# Side-chain chemistry at an antibody interface with an Opitutaceae toxin

The site on this toxin, from unclassified Opitutaceae, mixes hydrophobic side chains with acidic and basic ones across helices and an N-terminal strand. An antibody Fv must cover the nonpolar surface while compensating any charges it shields from water.

Target sequence, possibly one domain of the toxin: MSRYHLTPVALADATSIQDYIAQDSPGAAVRWLDALEQLLSRLAENPQMGRPREELRPRLRSIPLGRYVVFYRESKRGVEIIRVLHSARDIQTLFSRS

Starting Fv: VH: EVQLVESGGGLVQPGKSLKLSCEASGFNVDFPHDHWVRQAPGRGLESVAYIGFLGDKKKYADAVKGRFTVSRDNAKNLLFLQMNILKSEDTAMYYCARRIQGKFYWGQGTMVTVSS VL: DIQMTQSPSSLPASLGDRVTINCQASQDVDDLVNWYQQKPGKAPKLLIYYADTLADGVPSRFSGSGSGRDSSFTISSLESEDIGSYYCQQFLLSPVTFGPGTKLEIK

HC and LC mark the binder's heavy and light chains, each numbered sequentially rather than by an antibody convention. All complexes are computed models, and all binding outcomes are predictions drawn from them, not measurements. Each variant is compared with the parent sequence, the best design up to that point.

## The loops around target Asp34

Variant 1 has glutamate in place of LC Tyr50 and serine in place of LC Leu93. Its predicted grip on the target loosens. The tyrosine hydrogen-bonds to target Asp34, whereas glutamate brings a like charge close to it. Serine gives up the leucine's contact with target Pro26, and LC Phe91 loses its packing against target Val30. Repulsion and lost nonpolar contact may both contribute.

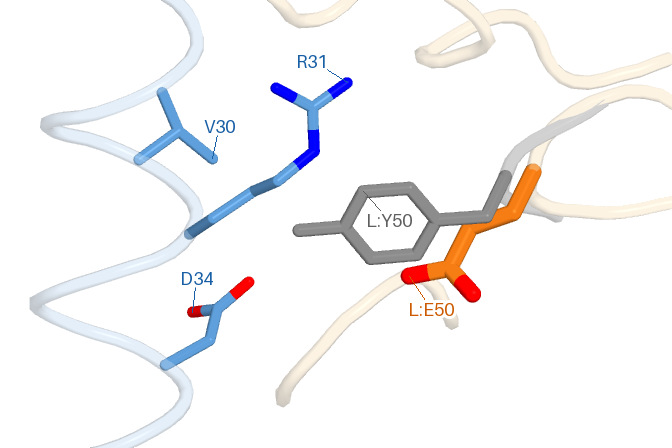
Glutamate (orange) in place of LC Tyr50 (gray), with target Val30, Arg31 and Asp34 (blue). Here and below, any dashes link polar atoms that lie close in one sampled model; only those that persist from model to model count as bonds in the text.

Variant 2, with valine in place of HC Arg99 and histidine in place of LC Tyr50, is predicted to be strongly affinity-lowering. In the parent sequence, the arginine lightly contacts target Val30 and Asp34. The variant cannot be placed reliably on the target, so its contacts are unknown. Removing a positive charge near Asp34 while changing its hydrogen-bond partner is a plausible cause.

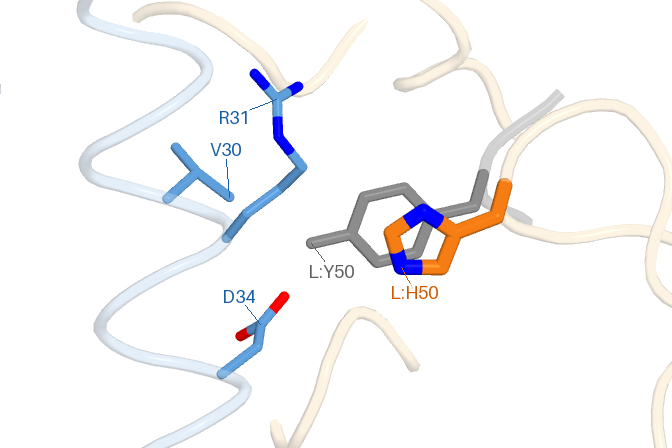
Histidine in place of LC Tyr50, with target Val30, Arg31 and Asp34.

In variant 3, leucine in place of HC Gln101 and asparagine in place of HC Gly102 render the modeled binder less sticky. Glutamine rests against target Asp34 and hydrogen-bonds to its backbone. Leucine instead lies against target Glu37 and Gln38, bonding to Glu37 through its own backbone, while asparagine adds little contact. A greasy side chain may suit this polar patch poorly, or the loop may miss glycine's flexibility.

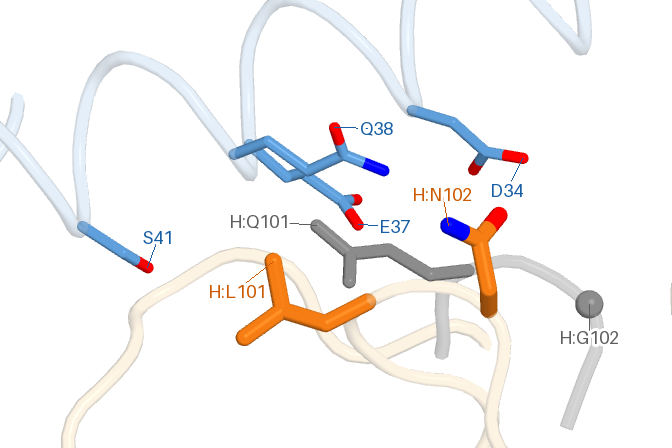
Leucine and asparagine in place of HC Gln101 and Gly102, with target Asp34, Glu37 and Gln38.

## The hydrophobic surfaces and the N-terminal strand

For variant 4, with tyrosine in place of HC Phe31, computed binding is about level with the parent sequence. Phenylalanine nestles among target Leu6, Leu11, Leu33, Leu36 and Glu37, while the more polar tyrosine keeps only Leu11. LC Tyr50 gains contact with target Arg31, but other contacts lapse, leaving the parity largely unexplained. The mutation is not retained.

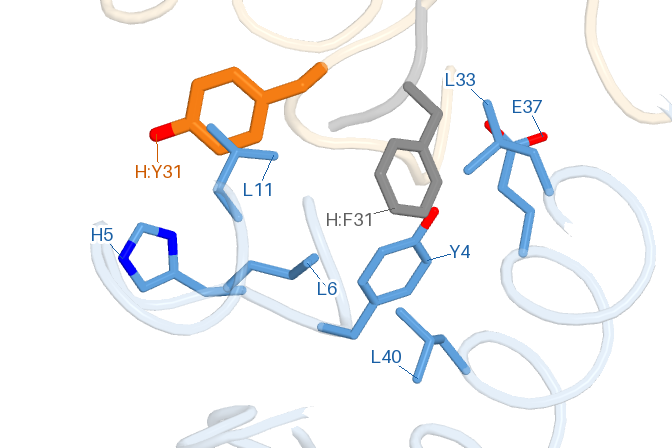
Tyrosine in place of HC Phe31, with target Leu6, Leu11, Leu33 and Glu37.

Variant 5, with methionine in place of HC Val29 and leucine in place of LC Phe91, gives roughly unchanged predicted affinity. Valine has no persistent target contact, and methionine only grazes target Tyr4. Leucine retains little of the phenylalanine's packing against target Val30. Neither mutation is kept.

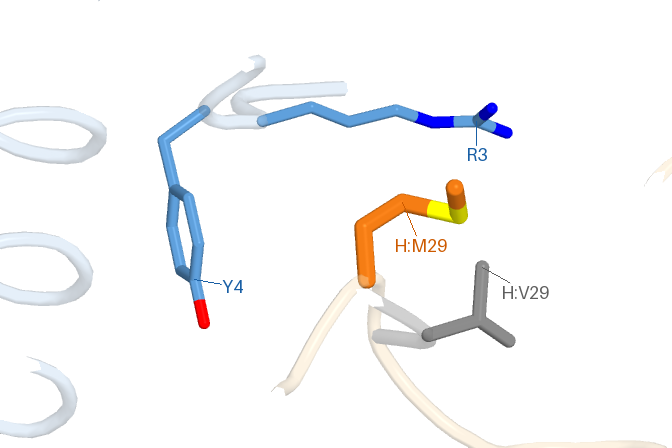
Methionine in place of HC Val29, with target Arg3 and Tyr4.

Variant 6 has aspartate in place of HC Asn28 and serine in place of HC Phe31. Its modeled hold weakens. Aspartate trades contact with target Tyr4 for a salt bridge to target Arg3, while the small serine leaves the target's leucine cluster. Lost hydrophobic burial could matter in this background, but the two mutations' effects cannot be separated.

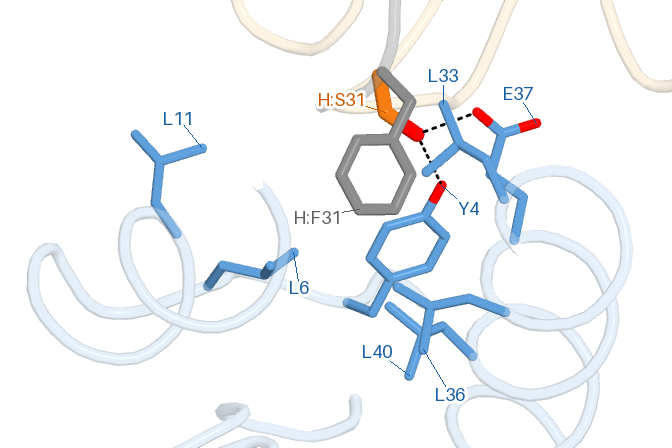
Serine in place of HC Phe31, with target Tyr4, Leu6, Leu11, Leu33, Leu36 and Glu37.

Variant 7, with serine in place of LC Phe91, is predicted to be affinity-preserving. Serine scarcely reaches target Val30, which the ring covers, and LC Asp30 loses its salt bridge to target Arg31. Meanwhile HC Gln101 shifts from target Asp34 to hydrogen-bond with target Glu37, which may compensate. The parent sequence stands.

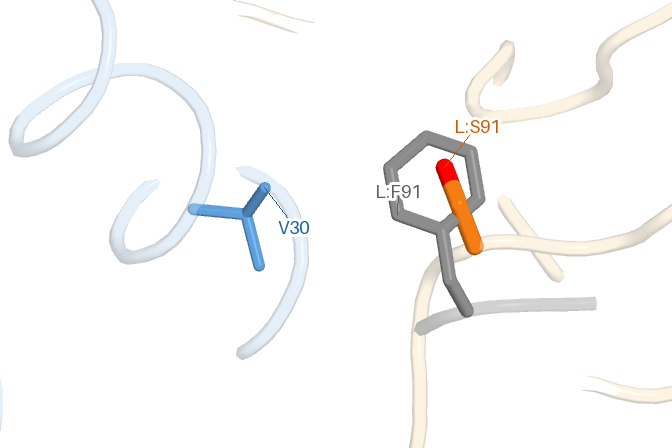
Serine in place of LC Phe91, with target Val30.

In variant 8, methionine in place of HC Asn28 and threonine in place of LC Tyr50 leave the modeled binder about as sticky as before. Methionine gives up target Tyr4 and merely brushes target Met1. The short threonine loses the hydrogen bond to target Asp34 but, unlike glutamate, adds no repelling charge. That bond thus appears dispensable here, and the starting Fv remains the parent sequence.

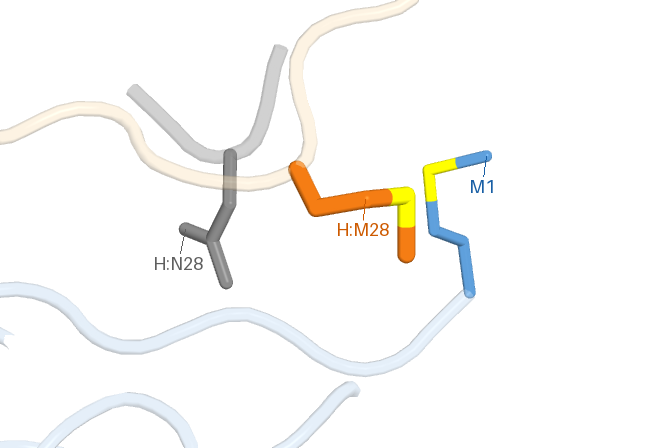
Methionine in place of HC Asn28 near target Met1, with the parent binder overlaid on the variant's pose.

For variant 9, with alanine in place of HC Asn28 and methionine in place of HC Phe53, computed binding shows a gain over the parent sequence. Alanine only skims target Arg3 and Tyr4, whereas asparagine rests on Tyr4. Methionine meets the same target residues as phenylalanine: Leu11, Thr15 and Leu33. Its flexible chain may fit them better, and LC Tyr50 gains contact with target Arg31, but the contacts offer no clear explanation. Both mutations are carried forward.

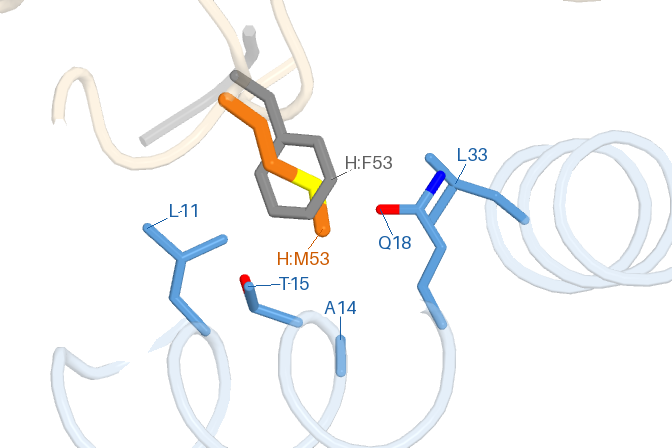
Methionine in place of HC Phe53, with target Leu11, Thr15 and Leu33.

## The CDR3 loops and their neighbors

Variant 10, with alanine in place of HC Gln101, gives a predicted affinity gain. In the current parent sequence, glutamine lies against target Glu37 and Gln38. Alanine instead makes a backbone hydrogen bond to Glu37, suggesting that a small side chain lets the main chain settle against the helix. Farther away, the backbones of HC Phe27 and Ala28 bond to target Arg3 and Tyr4, and HC Asp30 pairs with Arg3, although HC Phe31 loses some leucine contacts. The mutation is kept.

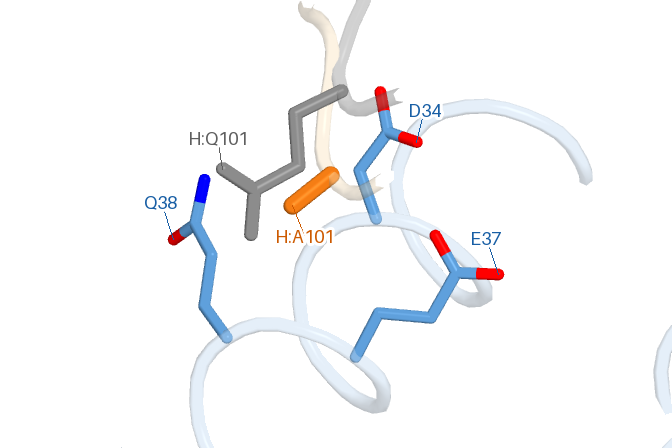
Alanine in place of HC Gln101, with target Asp34, Glu37 and Gln38.

Variant 11 has alanine in place of HC Gly26 and lysine in place of HC Arg99. Its predicted grip stays much as it was. The arginine by now forms a salt bridge with target Asp34, and lysine, also positive, preserves it. Alanine loses only a glancing contact with target Met1. Neither mutation is adopted here.

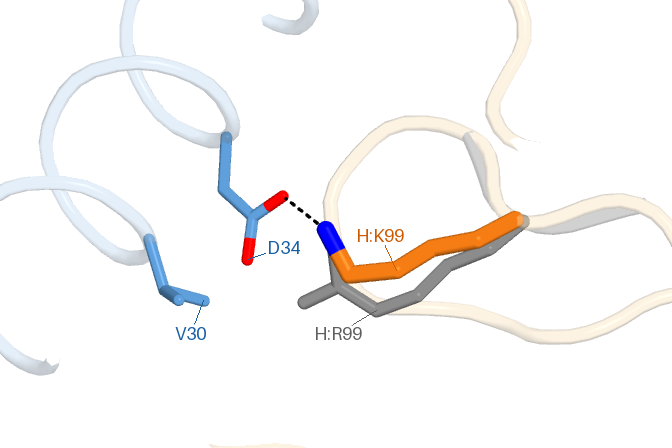
Lysine in place of HC Arg99, with target Val30 and Asp34.

Variant 12, with serine in place of LC Leu92, is predicted to be affinity-lowering. Leucine sits against the nonpolar ring of target Pro26, whereas serine makes only faint contact with target Pro26, Gly27 and Val30. Lost hydrophobic cover is a likely cause, although HC Ala28 and Asp30 also lose their bonds to target Tyr4 and Arg3.

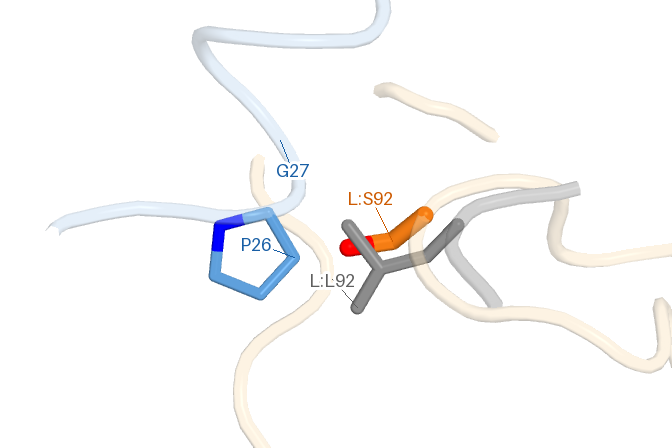
Serine in place of LC Leu92, with target Pro26 and Gly27.

In variant 13, glycine in place of HC Arg99 and isoleucine in place of LC Tyr50 render the modeled binder far less sticky. The parent residues engage target Asp34 through a salt bridge and a hydrogen bond, and neither replacement has a side chain capable of these. No dependable pose emerges, so an uncompensated Asp34 remains an inference.

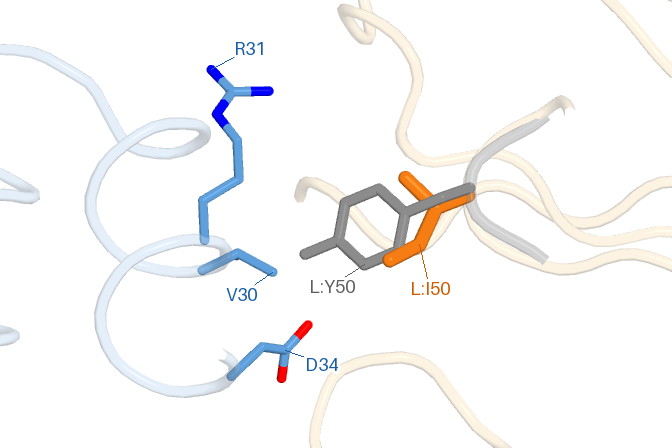
Isoleucine in place of LC Tyr50, overlaid on the parent pose, with target Val30, Arg31 and Asp34.

For variant 14, with glutamine in place of HC His33 and lysine in place of HC Arg99, computed binding improves on the parent sequence. Histidine leans on target Leu33, while glutamine only grazes target Gln18 and Leu33. Lysine keeps the salt bridge to target Asp34. The parity of variant 11 hints that glutamine matters, but it is never tested alone and the contacts do not explain the gain. Both mutations are carried forward.

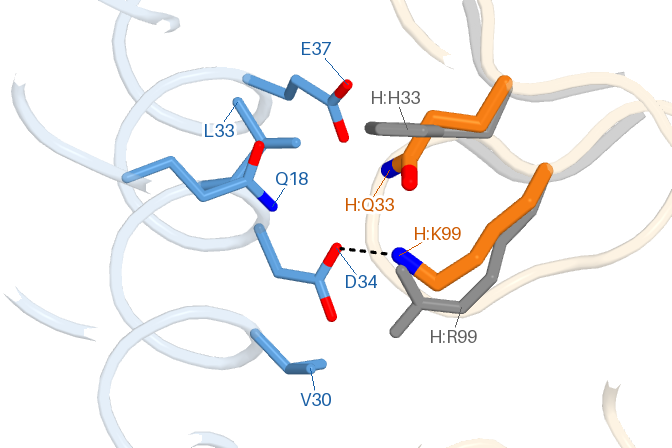
Glutamine and lysine in place of HC His33 and Arg99, with target Gln18, Val30, Leu33 and Asp34.

Variant 15, with serine in place of HC Phe31 and leucine in place of HC Ile100, gives approximate parity in predicted affinity. Phenylalanine contacts target Tyr4, Leu6, Leu11, Glu37 and Leu40, of which serine keeps only Leu11. Leucine presses against Glu37, which isoleucine hardly reaches, and HC Ala101 adds packing there and a backbone hydrogen bond to target Gln38. These gains may offset the missing ring. The parent sequence is retained.

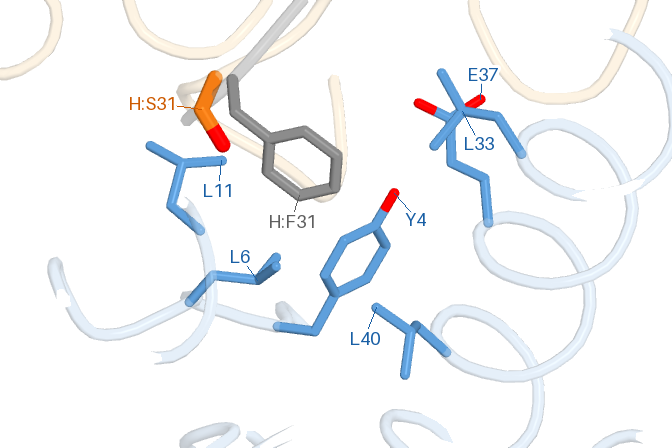
Serine in place of HC Phe31, with target Tyr4, Leu6, Leu11, Glu37 and Leu40.

## The whole interface

The best design is variant 14, predicted to bind far better than the starting Fv. It carries HC Ala28, Gln33, Met53, Lys99 and Ala101, with the LC unchanged.

Final Fv: VH: EVQLVESGGGLVQPGKSLKLSCEASGFAVDFPQDHWVRQAPGRGLESVAYIGMLGDKKKYADAVKGRFTVSRDNAKNLLFLQMNILKSEDTAMYYCARKIAGKFYWGQGTMVTVSS VL: DIQMTQSPSSLPASLGDRVTINCQASQDVDDLVNWYQQKPGKAPKLLIYYADTLADGVPSRFSGSGSGRDSSFTISSLESEDIGSYYCQQFLLSPVTFGPGTKLEIK

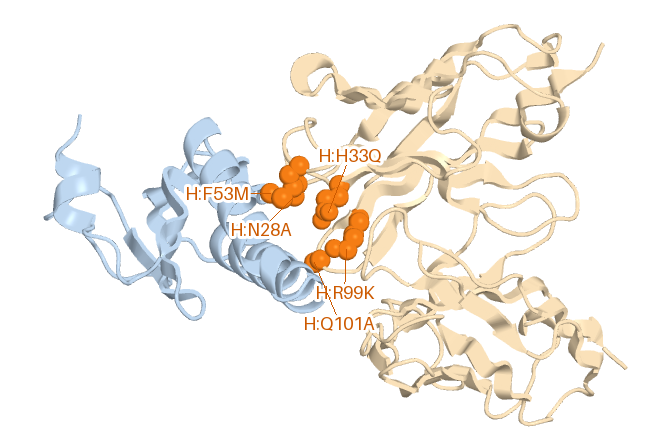
The final complex, with the target pale blue, the binder pale orange and side chains that differ from the start as orange spheres.

The predictions favor complementary charge along the target's helices. Lysine or arginine at HC 99 pairs with target Asp34. HC Lys57 meets target Asp19, and LC Asp30 and Asp31 meet target Arg31, though these pairs are untested by mutation. Alanine is favored at HC 101, where the backbone bonds to target Glu37. Alanine at HC 28 and glutamine at HC 33 are supported only alongside their companion mutations.

The models also favor nonpolar cover, most clearly LC Leu92 on target Pro26, with HC Phe31, Met53 and Leu54 over the leucine-rich face. The rings at HC 31, LC 50 and LC 91 are replaceable in some backgrounds, without predicted gain. The predictions argue against serine at LC 92 and, from paired mutations, against an acid at LC 50 or leucine and asparagine at HC 101 and 102. Above all, they disfavor removing the positive charge at HC 99 together with LC Tyr50.